Engineer: The target is a ribonuclease H1 N-terminal domain-containing protein from Aspergillus: MSRKYYAVYTGRVDKPTIYSSWAQAHPRVIQCKNEYKEFKTRQDAINWLVGEMQATNIHDATEDGDMVRSSSSSPSPSKKKYYAVAYGRQTGVFHNWEDAKGATSGFTSACHESFRTEHEAKQFIEDWREACADVWRLEIRRGLNDGWKPEDLAVDISKIMAKEGVLVESACKKFEELDIAGKNGGIKSESLV

The starting design is a 63-residue minibinder: QFKYFTEKEKKQAKKILEYLSFFIYENRDNEEEGGKVAERIHELIRQKKLEEAFEYILEKLLQ

Predicted complex (target, then binder):
């Protein structure tokens, strides 16, 4: 009974969707107008969307097959758990609660969960990043459809891809230093971001 | 080089490079495609064809 299902009727989704992971649901419901609810069974999530919200064209993301489900929430036999922090002051997998608490306590909209295995914890973080990428595409599409110019879109990559954000700054700095003549004559792997 | 760009052009170029970095991250398993797109973007920015660069990278991101 530790399995959870997140029925998202509205939010950063293009249609009502059921997720089996907080990593997938979090980017779609945090800090935006939304309507979602958590359930213990997939069928209850479906019943809520169909019966209560009168949804049609429901997407069931629980059958995508690359999600790792947390199967336990019991703290007593696994005090030394793996703590995944996908979004917080620091991100990564922590092996003690105090480090995880320091990375998340008081941080607005932190995304974290504990797991029995390091593999599951790492997968949680990757799932969150993938969900954020999908949300970015959705927000870009919505902004362009609303008539915004690409340079005016308020889409912030750096908060989600902290390590990759450092790469972007480095690539911009390197680009500013490139010789235009040399750039015309050749492409090296270093010109990749 | 950015030092020969107006402040507006620098802002546009930085935004284009943010989109490119997202594309490269998403296509990290296909280095050939990432390299081709980066090469095209860098050429367009160098030529100050910033609107074309936006169009191109967004086409690649939203395929």
């Amino acid at each position: 009974m530790s399995r959870k299902y997140y029925a998202v009727y509205t939010g950063r989704v293009d249609k009502p969707t059921i997720y089996s992971s907080w990593a997938q649901a979090h980017p779609r419901v945090i800090q935006c107008k939304n309507e979602y609810k958590e359930f213990k069974t997939r069928q209850d999530a479906i019943n809520w969307l169909v019966g209560e919200m009168q949804a049609t064209n429901i997407h069931d993301a629980t059958e995508d097959g690359d999600m790792v489900r947390s199967s336990s929430s019991s703290p007593s036999p696994s005090k030394k758990k793996y703590y995944a922090v996908a979004y917080g002051r620091q991100t990564g997998v922590f092996h003690n609660w105090e480090d995880a608490k320091g990375a998340t306590s008081g941080f607005t909209s932190a995304c974290h969960e504990s797991f029995r295995t390091e593999h599951e914890a790492k997968q949680f973080i990757e799932d969150w990043r993938e969900a954020c990428a999908d949300v970015w595409r959705l927000e870009i599409r919505r902004g362009l459809n609303d008539g915004w110019k690409p340079e005016d879109l308020a889409v912030d990559i750096s908060k989600i891809m902290a390590k990759e954000g450092v790469l972007v700054e480095s690539a911009c700095k390197k680009f500013e230093e490139l010789d235009i003549a040399g750039k015309n004559g050749g492409i090296k792997s270093e010109s990749l971001v | 080089q950015f030092k020969y760009f107006t402040e507006k052009e620098k802002k546009q170029a930085k935004k284009i490079l943010e989109y490119l970095s997202f594309f490269i991250y998403e296509n990290r398993d296909n280095e050939e495609e990432g390299g081709k797109v980066a090469e095209r973007i860098h050429e367009l920015i160098r030529q100050k064809k910033l609107e074309e660069a936006f169009e191109y990278i967004l086409e690649k991101l939203l395929q």

Where do they meet?

Analyst: Every structure and outcome here is computed, not measured. The largely helical site runs from target Glu126 to Asp179, so residues numbered above 100 are the target's and the rest are the binder's. Binder helix 1 lies across the site, helix 2 reaches Phe175, and helix 3 sits near Arg137 and Pro150.

Engineer: Assess whether Lys15→Asn damages predicted binding.

Analyst: It does; predicted binding suffers greatly. Lys15, in helix 1, rests against target Glu151 and hydrogen-bonds to the backbone of Leu153. With Asn, no reliable binding arrangement emerges. The shorter, neutral side chain probably cannot reach that backbone or complement the nearby acid.

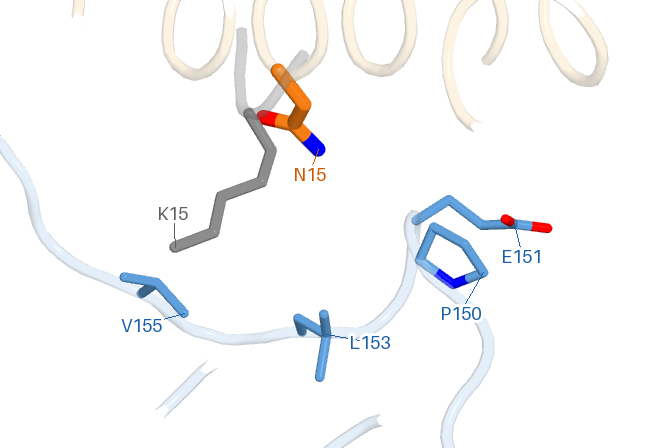
Lys15→Asn near target Glu151, Leu153 and Val155, with the old side chain gray, the new one orange and target residues blue. Each close-up shows one of several predicted models, with close polar atoms joined by dashes; the text counts only contacts that most of the models share.

Engineer: Is the Phe2→Tyr candidate predicted to bind less well than the current lead?

Analyst: No, comparable binding is predicted. The binder shifts, but neither ring makes lasting contact with the target from this N-terminal loop. The starting design remains the current lead.

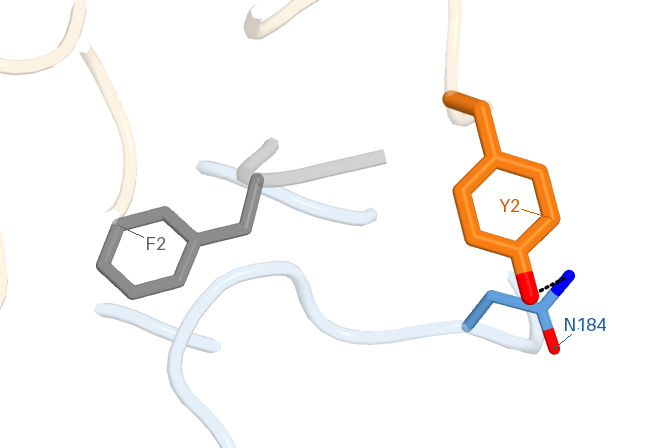
Phe2→Tyr near target Asn184, with the old binder laid onto the new pose.

Engineer: Your verdict on Phe54→Met: a help, a hindrance or neither?

Analyst: A help, by prediction, and this candidate becomes the current lead. Both side chains reach from helix 3 to target Pro150 and Glu151. The binder repositions, bringing its Lys8 near the like-charged Lys149. Flexible Met may fit better than a rigid ring, though the contacts alone don't explain the gain.

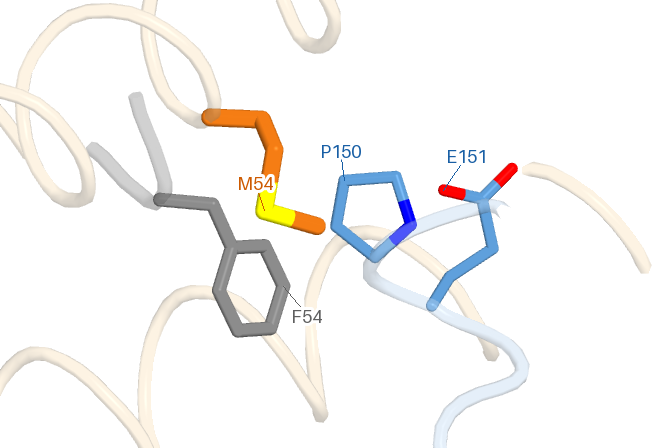
Phe54→Met beside target Pro150 and Glu151.

Engineer: With Met54 in place, comment on whether Phe2→Tyr favours or disfavours modelled binding.

Analyst: It is predicted to do neither. The pose moves and Tyr2 now meets target Lys188, where Phe2 had no stable partner. That peripheral contact appears to add little, and the mutation is not kept.

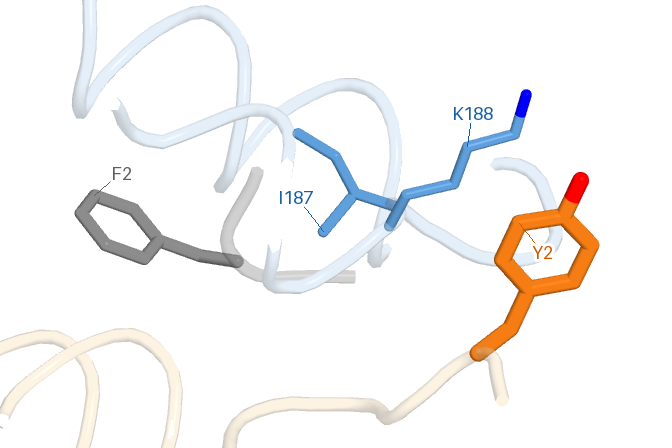
Phe2→Tyr near target Ile187 and Lys188, with the old binder laid onto the new pose.

Engineer: Characterise the effect of Phe22→Glu.

Analyst: Strongly unfavourable in the prediction. In the current lead, Phe22 of helix 1 nestles among target Ala133, Trp136, Arg137 and Ile157. Glu leaves the binder without a dependable placement. Despite the arginine, this patch is mostly nonpolar, and burying a carboxylate there is probably costly.

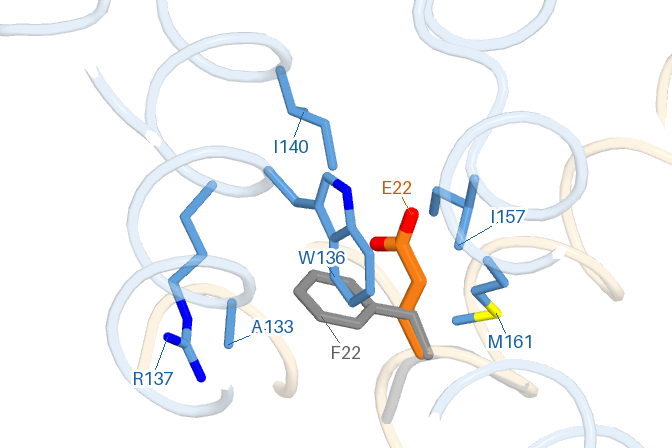
Phe22→Glu laid onto the earlier pose, near target Ala133, Trp136, Arg137 and Ile157.

Engineer: Assess whether Lys15→Glu damages computed binding.

Analyst: It does, severely, according to the model. Lys15 now touches target Glu151 and donates hydrogen bonds to the backbone of Leu153 and Val155. With Glu, no convincing complex forms. A carboxylate cannot donate those bonds and would likely repel Glu151.

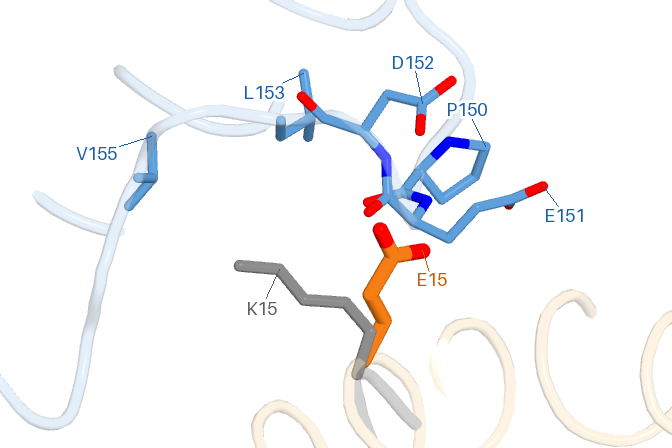
Lys15→Glu laid onto the earlier pose, near target Glu151, Asp152, Leu153 and Val155.

Engineer: Is weaker binding predicted for Ile24→Phe?

Analyst: No, similar binding is expected. Ile24, in helix 1, has no consistent partner, whereas Phe reaches target Ala171. As the binder moves, its Phe22 trades Ala133 for Val155 and its Tyr25 gains Trp136, but Lys15 loses its bond to Val155. Gains and losses seem to cancel, and Ile24 stays.

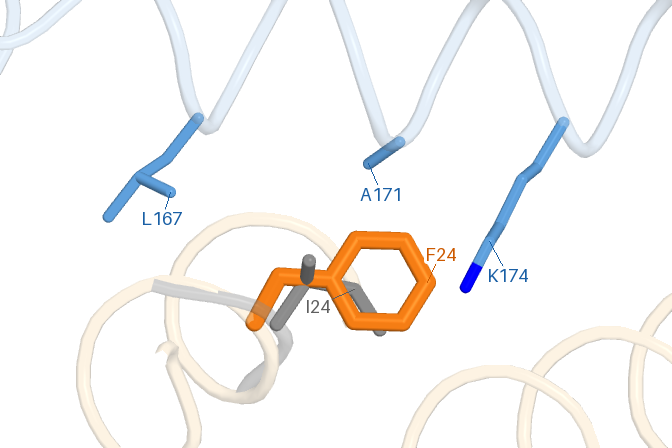
Ile24→Phe near target Leu167, Ala171 and Lys174, with the old binder laid onto the new pose.

Engineer: Is Leu62→Phe a help, a hindrance or neither?

Analyst: A predicted hindrance. Both residues, at the end of helix 3, lie against target Arg137, Ile140 and Arg141, but Phe loses the backbone hydrogen bond to Arg141. Binder Lys15 also lets go of Val155, and Phe22 of Ile157. The bulkier ring may nudge the whole binder out of register.

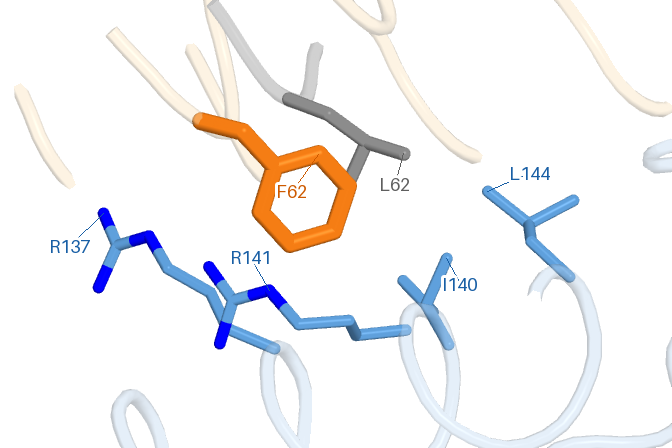
Leu62→Phe beside target Arg137, Ile140, Arg141 and Leu144.

Engineer: Comment on how Phe22→Tyr affects predicted binding.

Analyst: It disfavours binding in the model. Tyr keeps target Trp136 and Ile157 and picks up Val155, but leaves Ala133 and Arg137. The shift also breaks binder Lys15's bond to Val155. As with Glu, a polar group seems unwelcome here, and the added length may not help.

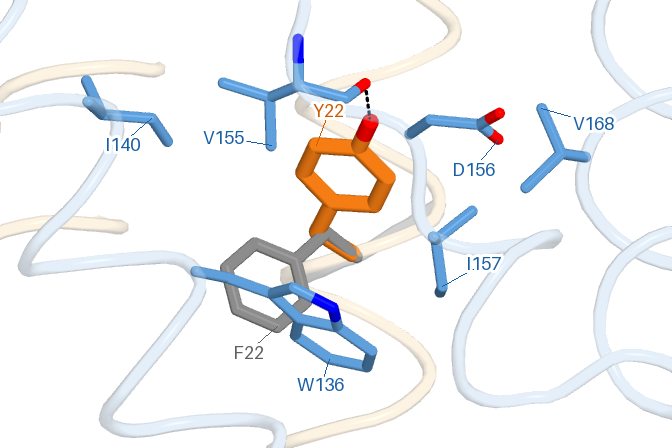
Phe22→Tyr near target Trp136, Val155 and Ile157, with the old binder laid onto the new pose.

Engineer: Characterise the effect of Phe22→Leu.

Analyst: Favourable: predicted binding improves, and this candidate, carrying Met54 and Leu22, becomes the current lead. Leu holds target Ala133 and Trp136 while giving up Arg137 and Ile157. Along helix 1, binder Lys14 gains Cys172, Glu18 gains Val168 and Ser21 gains Glu164. A smaller, still nonpolar side chain plausibly lets the helix settle more fully.

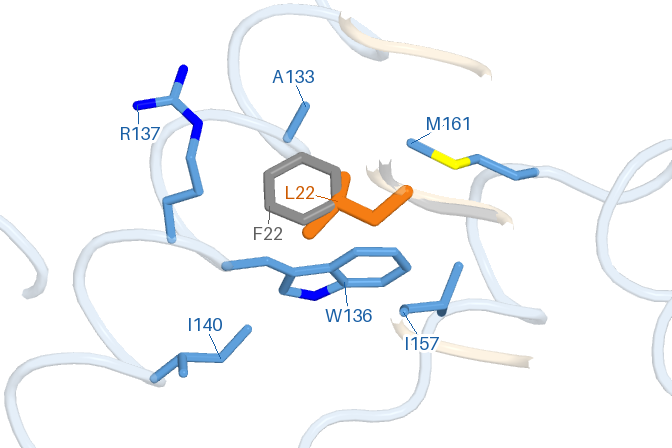
Phe22→Leu near target Ala133, Trp136 and Ile157, with the old binder laid onto the new pose.

Engineer: Assess whether Phe5→Asp damages modelled binding.

Analyst: It doesn't; computed binding is stable. Phe5, in the N-terminal loop, only grazes target Asp179, and Asp finds no regular partner. Binder Glu18 loses its contact with Val168 but also escapes the like-charged Asp156. The position seems to contribute little, and the current lead stands.

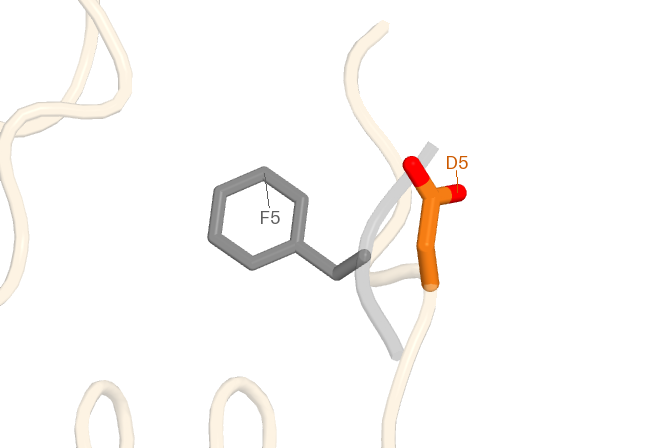
Phe5→Asp, with the old binder laid onto the new pose and no target residue close enough to draw.

Engineer: Would the Leu58→Lys candidate be expected to bind less well than the current lead?

Analyst: Yes, far weaker binding is predicted. Leu58, in helix 3, covers target Pro150, and with Lys the binder finds no trustworthy position. Proline's nonpolar ring offers a charge no partner, which probably explains the loss.

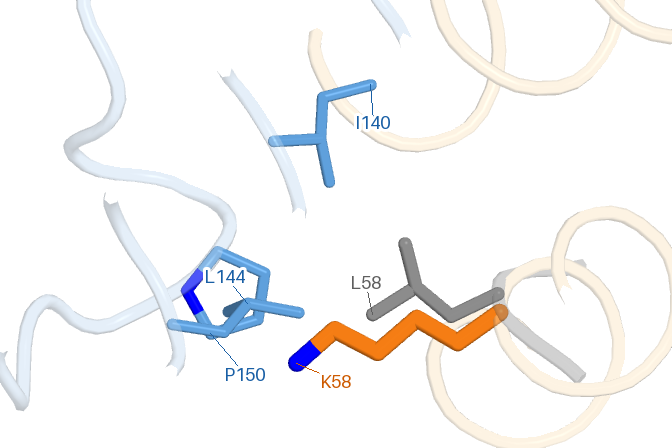
Leu58→Lys laid onto the earlier pose, near target Ile140, Leu144 and Pro150.

Engineer: Could you give me your verdict on Lys15→Gly?

Analyst: A hindrance, as modelled. Lys15's contacts with target Glu151, Leu153 and Val155 give way to a faint brush with Ala154. In the shifted pose, binder Lys11 reaches Glu151, Tyr19 reaches Ala154 and His42 reaches Leu178, but Lys14 loses Cys172 and Ser21 loses Glu164. Like Asn and Glu, Gly lacks the long, positive donor this loop appears to prefer. Why its penalty is milder is unclear.

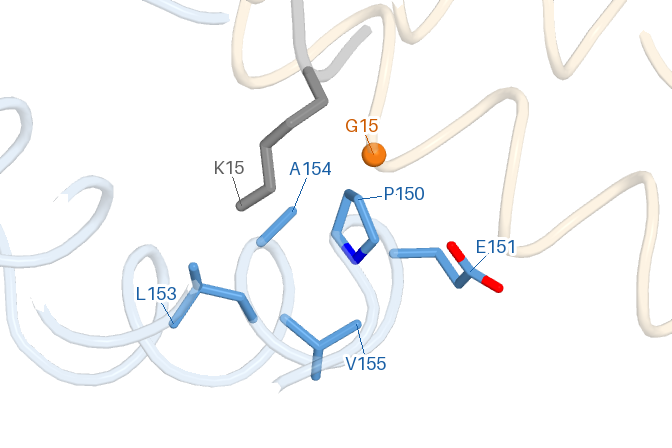
Lys15→Gly beside target Glu151, Leu153, Ala154 and Val155.

Engineer: Comment on whether Tyr25→Ile favours or disfavours computed binding.

Analyst: It is predicted to disfavour binding heavily. Tyr25, in helix 1, spans target Arg129, Glu130, Ala133 and Met161 and hydrogen-bonds to the Glu130 backbone. Ile reaches only Met161 and Glu164, while binder Leu22 slides from Ala133 to Ile157. The ring's reach and its hydroxyl probably both matter, though this mutation cannot separate them.

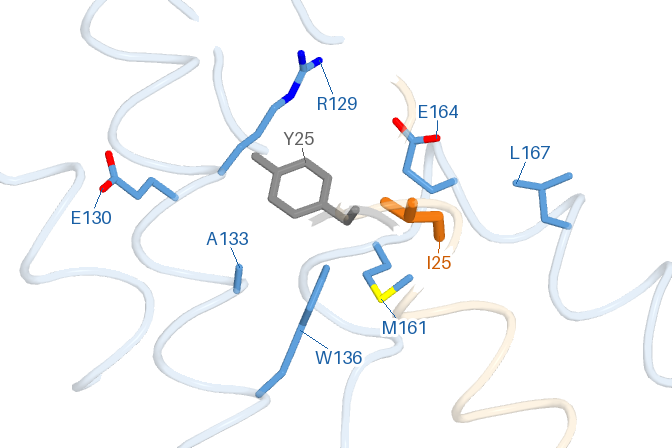
Tyr25→Ile near target Arg129, Glu130, Ala133, Met161 and Glu164.

Engineer: Characterise the effect of Tyr19→Trp.

Analyst: Very unfavourable: modelled binding falls sharply. Tyr19, in helix 1, sits against target Ile140 and Pro150 and hydrogen-bonds to the Pro150 backbone. Trp keeps both neighbours and adds Leu153 and Val155, but loses that bond. The binder shifts, breaking its Lys11 salt bridge to Asp152, its Lys14 contact with Cys172 and its Lys15 bond to Val155. Extra nonpolar surface apparently cannot repay those losses.

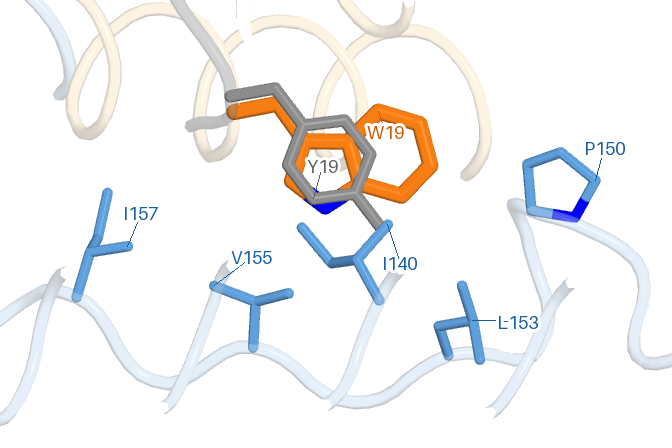
Tyr19→Trp among target Ile140, Pro150, Leu153 and Val155.

Engineer: Which design comes out best overall?

Analyst: The Phe22→Leu/Phe54→Met design, which has a confidently modelled interface and is predicted to bind far better than the start: QFKYFTEKEKKQAKKILEYLSLFIYENRDNEEEGGKVAERIHELIRQKKLEEAMEYILEKLLQ

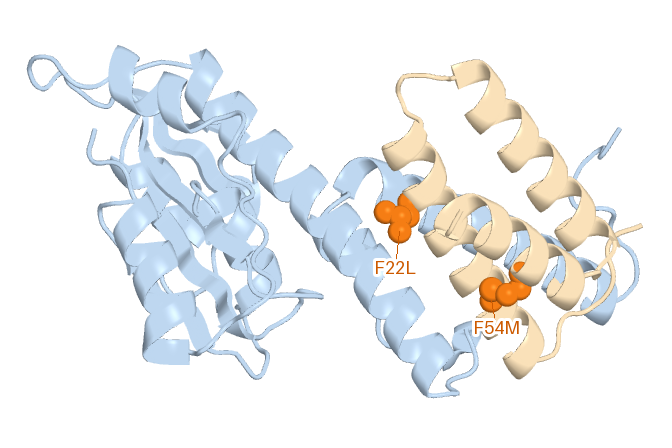
The final complex, with the target pale blue, the binder pale orange, and the changed side chains Leu22 and Met54 as orange spheres.

Engineer: What does this target want from a binder?

Analyst: The predictions favour hydrogen bonds from helix 1 to the target's backbone: Lys15 to Leu153 and Val155, Tyr19 to Pro150, and Tyr25 to Glu130. Around these, they favour moderately sized nonpolar side chains: Leu22 against Ala133 and Trp136, Met54 and Leu58 at Pro150, and Leu62 against Ile140 and Arg141.

Binder Leu17 also lies along the target helix bearing Val168 and Phe175, and Lys11, Lys14, Glu26 and Arg28 form salt bridges, though no candidate tests those positions. The changes at binder positions 2, 5 and 24 make little difference.

The predictions argue against charge at 22 or 58, larger rings at 19 or 62, a hydroxyl-bearing ring at 22, and giving up the hydrogen-bond donors at 15, 19 or 25.